The target is a DUF2524 family protein from Bacillaceae, and the sequence used here may be a single domain of it. Its binding site is a helical surface where hydrophobic side chains lie among polar and charged ones.

Target sequence: MATRQSVEEHIQVCENSIVSAREQYEKAGMQEHYNEEEYTSSLQQLETAYNDLAKLAFSCNSQQRERLHRMRLQLQQLQNSMILRGH

The starting design, an 84-residue minibinder, has this sequence: SLVGHLNILMYAFWLVELLEDDPEGMKYAREIVELLQEGKITPEEAERLEEIFDKLIEANKDKEEVKEIIKGMREALEEIKAAQ

Modelled complex:
């Protein structure tokens, strides 16, 4: 059972995870040669973030859903960048 | 496949946002998310997902975004199945 405070804490954790994944991707991108383990780890972080966000969406009020919406857009942009660069 | 799982989860969350004011649509979106929680998708689970996709398209013919989302999910599901 999730309380309002517990949902807010999970949202914050997800936001931090998105920031961390973006930083890791940017660090590994054009400045580092191929690091398959680091790239795979970044994809796994995104997967966890999407799973957490999807579950949270069923427990959010409208204001929290606005935050989740913006977080999805950030994840989608990052994912699109990673997929295009990975070809 | 990790990329396939990422894509289908991204589309599932987009669907949740799109259908947030539709309790019946949200029920289907929740089932999609639940079916995707494991790294592998059984043939039975894949068949159920295809049923849900058909129902969502039929119920939302006036929403072009739903068609785009479901198309993306089907492509991702095929990639996942091929990797298993």
């Amino acid at each position: 059972m999730a309380t309002r405070q517990s949902v807010e804490e999970h949202i914050q954790v997800c936001e931090n995870s998105i920031v961390s994944a973006r930083e890791q991707y940017e660090k590994a991108g054009m400045q580092e040669h191929y690091n398959e383990e680091e790239y795979t780890s970044s994809l796994q972080q995104l997967e966890t973030a999407y799973n957490d966000l999807a579950k949270l969406a069923f427990s959010c009020n409208s204001q929290q859903r606005e935050r989740l919406h913006r977080m999805r857009l950030q994840l989608q942009q990052l994912q699109n960048s990673m997929i295009l660069r990975g070809h | 496949s990790l990329v396939g799982h990422l894509n289908i989860l991204m589309y599932a969350f987009w669907l949740v946002e799109l259908l947030e004011d539709d309790p019946e649509g949200m029920k289907y979106a929740r089932e999609i998310v639940e079916l995707l929680q494991e790294g592998k998708i059984t043939p039975e689970e894949a068949e159920r997902l295809e049923e849900i996709f058909d129902k969502l398209i039929e119920a939302n013919k006036d929403k072009e975004e739903v068609k785009e989302i479901i198309k993306g999910m089907r492509e991702a599901l095929e990639e996942i199945k091929a990797a298993q």

All structures and binding effects described here are computed, and none has been measured. Each variant makes one substitution in the binder and is compared with the best design so far.

With serine in place of Met10, in the binder's first helix, the design is predicted to bind far worse. Methionine rests against the target's Tyr50 and Gln76, whereas the serine variant cannot be placed on the target with confidence. A small polar side chain probably leaves too much of this space empty.

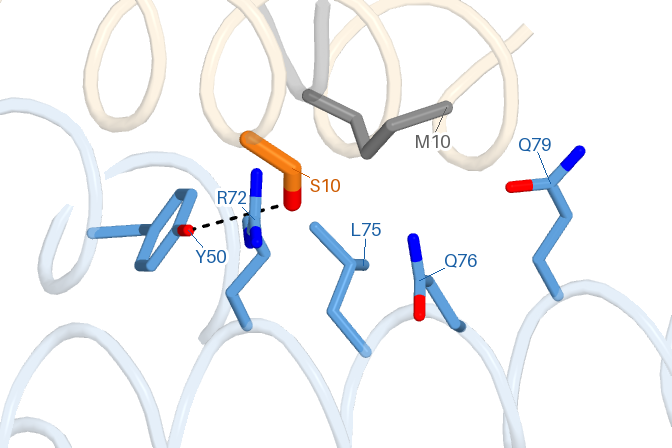
Serine in place of Met10 near target Tyr50 and Gln76, with the old side chain gray, the new one orange and target residues blue. Throughout, dashed lines are the polar contacts of just the one model drawn; the description keeps to bonds found in a majority of the models.

Isoleucine in place of Phe13, a turn further along, gives a better predicted binder. Phenylalanine touches the target's Leu53, Ala57, Leu68 and Arg72, while isoleucine meets Tyr50, Ala54 and Arg72. Although binder Leu9 loses touch with target Tyr50, the more compact hydrophobic side chain may fit more easily here. The substitution is carried forward.

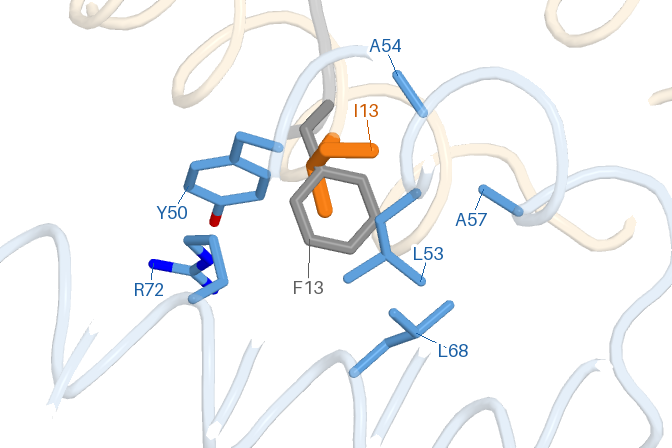
Isoleucine in place of Phe13, among target Tyr50, Leu53, Ala54 and Arg72.

In the second helix, isoleucine in place of Arg30 is expected to make a much weaker binder. Arginine lies against the target's Phe58, and the variant has no reliable bound arrangement. Arginine's long chain and flat, charged tip can both suit an aromatic ring, a combination isoleucine lacks.

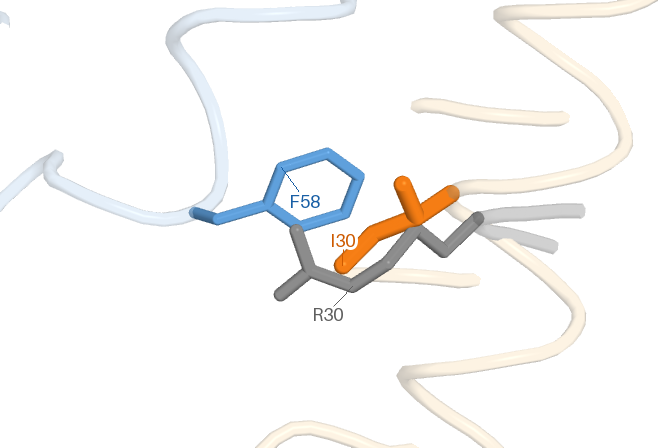
Isoleucine in place of Arg30, beside target Phe58.

Tyrosine in place of Asn7, in the first helix, leaves predicted binding about the same. Asparagine's hydrogen bond to target Gln79 gives way to one with Asn80, and the ring leans on Gln79 and Ile83. Other contacts come and go, and binder Gln37 loses its hydrogen bond to target Lys55, so gains may simply offset losses. Asn7 stays.

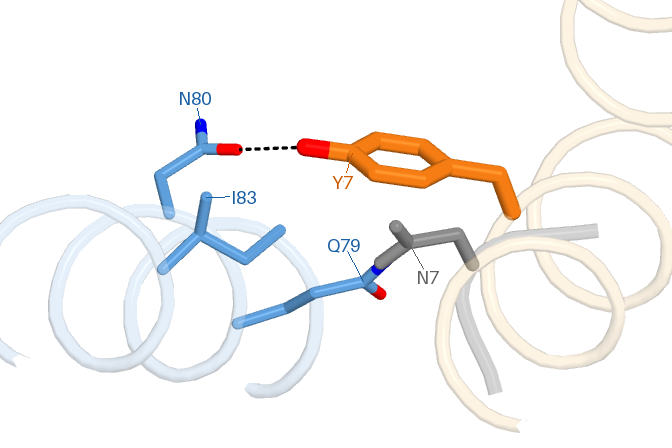
Tyrosine in place of Asn7, with target Gln79, Asn80 and Ile83.

The variant with tryptophan in place of Ile13 is a far poorer predicted binder. Isoleucine nestles among the target's Tyr50, Ala54 and Arg72, but with tryptophan the binder's placement becomes uncertain. Together with the phenylalanine comparison, this suggests limited room for large rings.

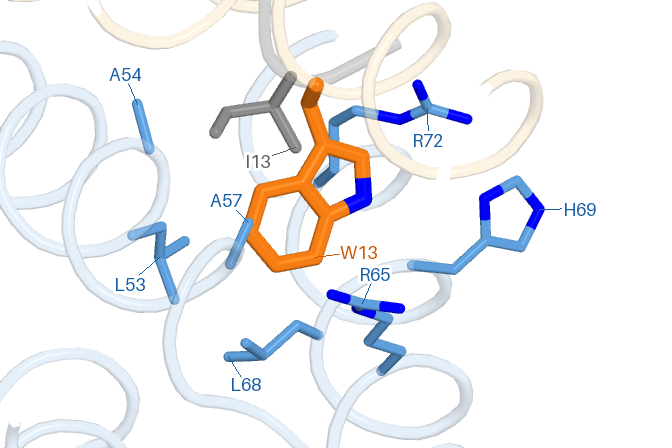
Tryptophan in place of Ile13, near target Leu53, Ala54, Leu68 and Arg72.

With proline in place of Leu2, the design is predicted to bind far better. Leucine touches target Leu43, Gln44 and Glu47, and proline keeps only Leu43. Further along, binder Leu9 and Met10 gain contact with target Tyr50, and binder Ile13 with target Leu53, though binder Gln37 parts from target Lys55. Proline often suits the start of a helix, and its rigidity may help seat this one. This becomes the best design so far.

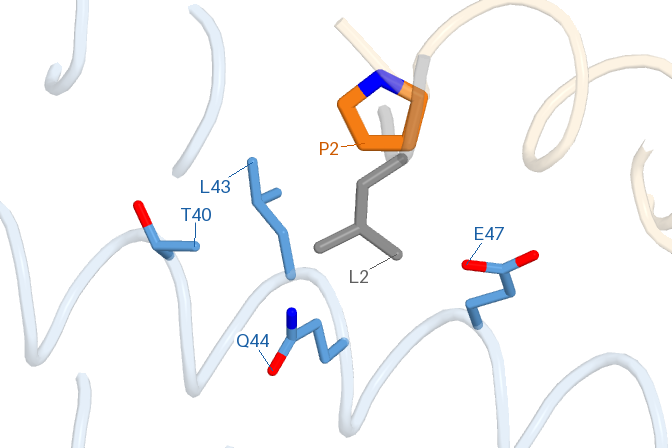
Proline in place of Leu2, next to target Leu43, Gln44 and Glu47.

Valine in place of Arg30 yields a much poorer predicted binder. Both side chains touch the target's Phe58, so the contacts do not explain the drop. Valine, like isoleucine, is uncharged and branches close to the backbone, which may serve both the ring and the second helix less well.

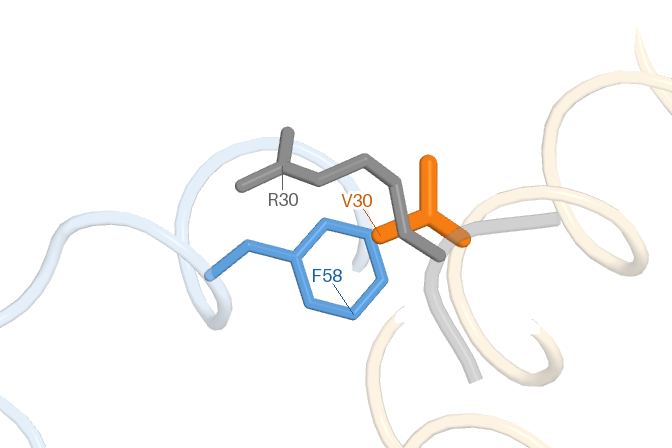
Valine in place of Arg30, beside target Phe58.

A design with leucine in place of Met10 is expected to be a weaker binder. Leucine retains target Tyr50 and Gln76 and adds Arg72, but binder Ile13 loses target Tyr50 and binder Met26 loses target Phe58. Its branched shape may disturb a fit that flexible methionine allows.

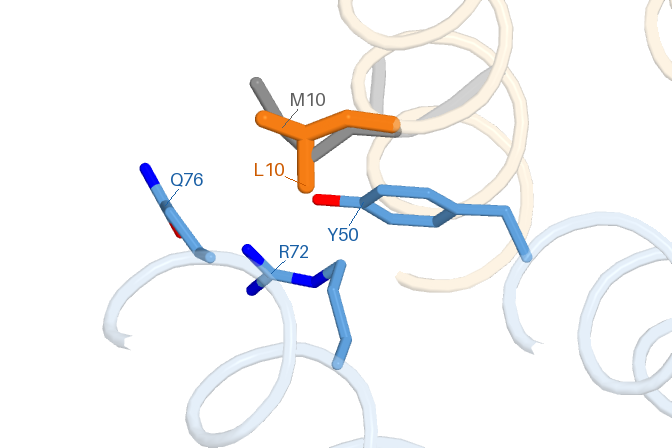
Leucine in place of Met10, with target Tyr50, Arg72 and Gln76.

Phenylalanine in place of Leu9, in the first helix, produces a variant predicted to bind much worse. The ring keeps leucine's partners, target Tyr50 and Asn51, and also reaches Ala54. Elsewhere, binder Gln37 regains target Lys55 while binder Glu17 separates from target Leu68. These changes hardly account for so large a loss, though the ring may be too bulky.

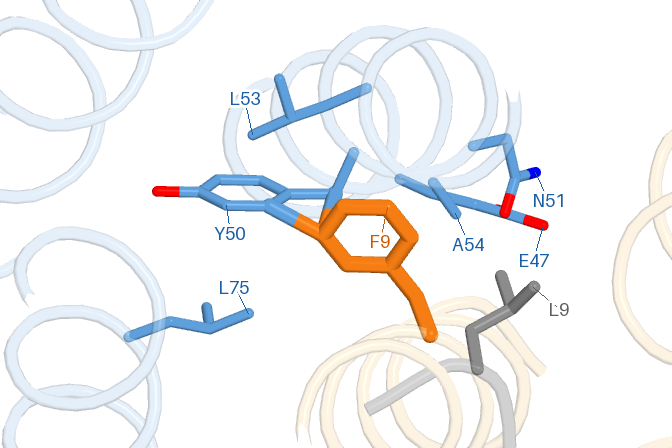
Phenylalanine in place of Leu9, near target Tyr50, Asn51 and Ala54.

Methionine in place of Leu6, a turn earlier, is expected to make a stronger binder. It preserves leucine's contacts with target Leu46, Glu47, Tyr50 and Gln79 and extends to Leu43. Binder Pro2 now touches target Glu47, and binder Gln37 hydrogen-bonds to target Asn51 and meets Lys55. Methionine may adapt to this space better than leucine does, and it is kept.

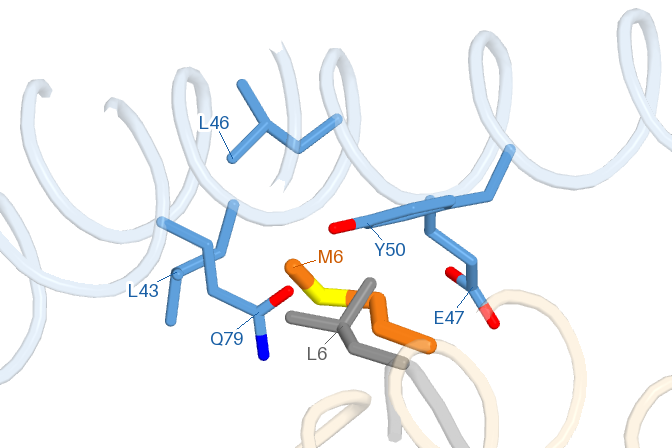
Methionine in place of Leu6, among target Leu43, Leu46, Glu47 and Tyr50.

With valine in place of Met10, the design is predicted to bind worse. Valine touches target Leu75 and Gln79 as well as methionine's partners Tyr50, Arg72 and Gln76. However, binder Met6 loses target Leu43 and Gln79, and binder Ile13 loses target Tyr50. As with leucine here, local gains seem to come at the expense of the wider fit.

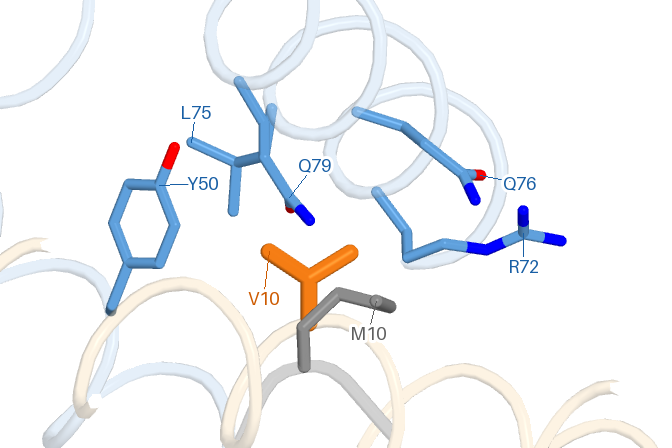
Valine in place of Met10, with target Tyr50, Arg72, Leu75 and Gln76.

Arginine in place of Leu9 makes a poorer predicted binder. It stays against target Tyr50 and Asn51 and adds a hydrogen bond to the latter. Meanwhile, target Glu47 loses both its contact with binder Pro2 and its hydrogen bond with binder His5. The new bond apparently does not repay the cost of fitting a longer, charged side chain.

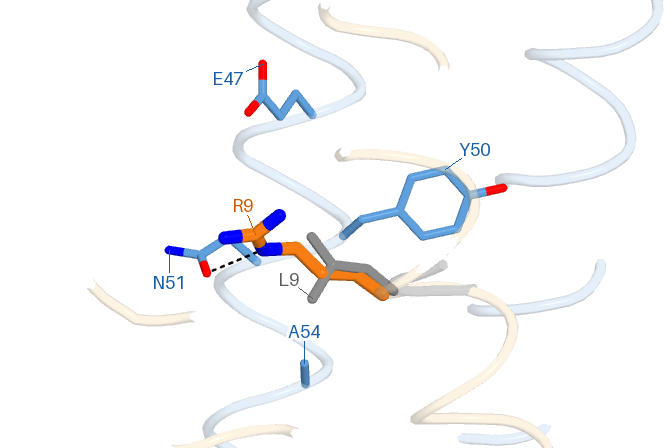
Arginine in place of Leu9, near target Glu47, Tyr50 and Asn51.

The variant with glutamine in place of Ile13 is expected to be a far weaker binder. Isoleucine sits in a largely hydrophobic pocket formed by target Tyr50, Leu53, Ala54, Leu68 and Arg72. Glutamine instead hydrogen-bonds to Arg72 and the backbone of Leu68, and the binder shifts, moving its Pro2 from target Leu43 and Glu47 to Gln79 and Ile83. A polar amide seems unable to replace the nonpolar anchor.

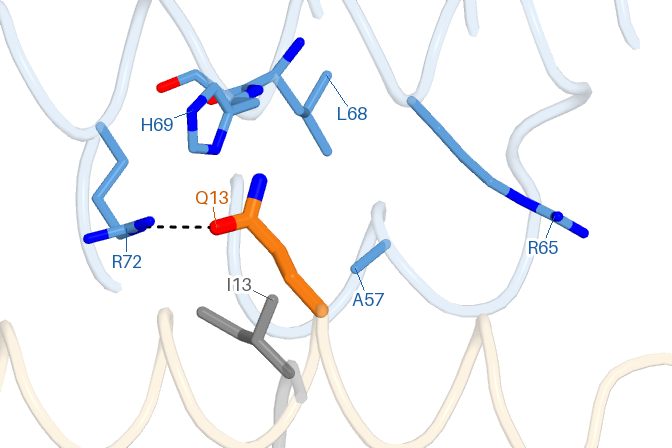
Glutamine in place of Ile13 near target Leu68 and Arg72, with the old binder laid onto the new pose.

With valine in place of Met6, the design is predicted to bind about as well. Valine holds on to target Leu46, Glu47 and Tyr50 but gives up Leu43 and Gln79. Methionine's longer reach therefore looks dispensable, and is unlikely to be the whole reason for its advantage over leucine. Met6 remains.

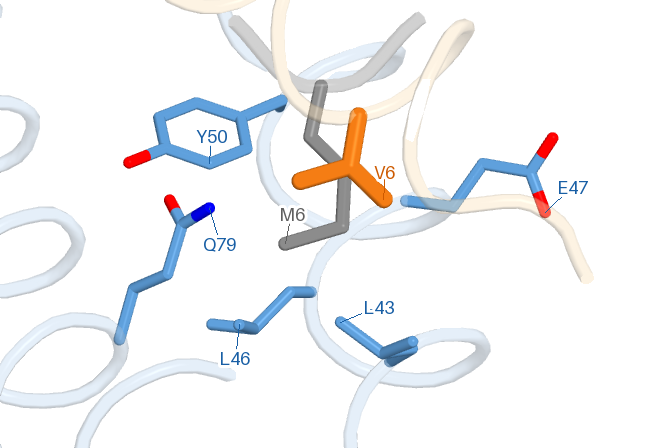
Valine in place of Met6, with target Leu46, Glu47 and Tyr50.

Tryptophan in place of Met6 gives a far poorer predicted binder. It touches target Leu43, Glu47 and Tyr50 but misses Gln79 and Leu46, the latter reached by leucine, methionine and valine alike. The hydrogen bond from binder His5 to target Glu47 also disappears. The double ring is probably too large to settle here.

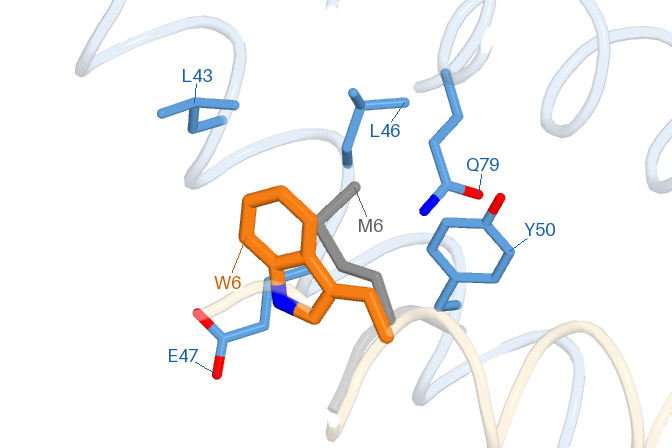
Tryptophan in place of Met6, among target Leu43, Leu46, Glu47 and Tyr50.

A design with tyrosine in place of Met26, in the second helix, is predicted to bind far worse. Methionine presses against target Phe58, whereas tyrosine only grazes Ala57, Phe58 and Arg65. Binder Ala29 also loses target Phe58, and binder Ile13 and Glu17 lose target Leu68. The stiff ring may loosen this whole end of the interface.

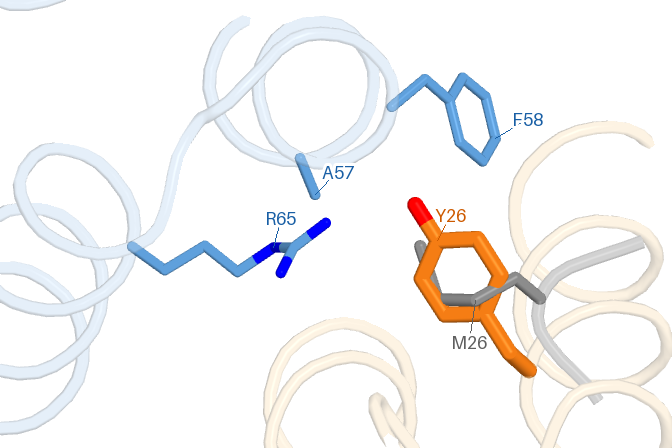
Tyrosine in place of Met26, near target Ala57, Phe58 and Arg65.

The best design overall carries proline in place of Leu2, methionine in place of Leu6 and isoleucine in place of Phe13. It is expected to be a much stronger binder than the starting design, and its interface is modelled with confidence.

Final sequence: SPVGHMNILMYAIWLVELLEDDPEGMKYAREIVELLQEGKITPEEAERLEEIFDKLIEANKDKEEVKEIIKGMREALEEIKAAQ

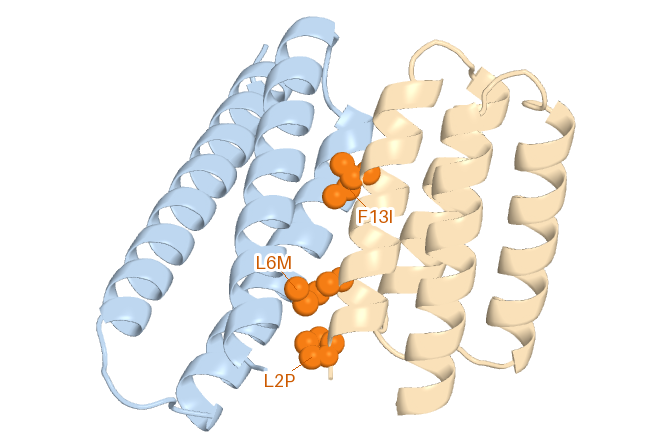
The final complex, with the target pale blue, the binder pale orange and the side chains that differ from the start as orange spheres.

For this target, the predictions favor a first helix that surrounds target Tyr50 with nonaromatic, hydrophobic side chains: methionine or valine at binder position 6, leucine at 9, unbranched methionine at 10 and compact isoleucine at 13. Proline is favored at position 2, where that helix begins. On the second helix, they favor the long, flexible Met26 and Arg30 against target Phe58.

Polar contacts border this core in the model, including salt bridges from binder Glu17 and Glu20 to target Arg72 and Arg65 respectively, though no variant tests those positions. Binder position 7 accepts either asparagine or tyrosine.

The predictions argue against large rings at binder positions 6, 9, 13 and 26, polar or charged replacements at 9, 10 and 13, and branched hydrophobic side chains at 10 and 30. They tend to favor a side chain that lets its neighbours stay seated over one that merely adds contacts of its own.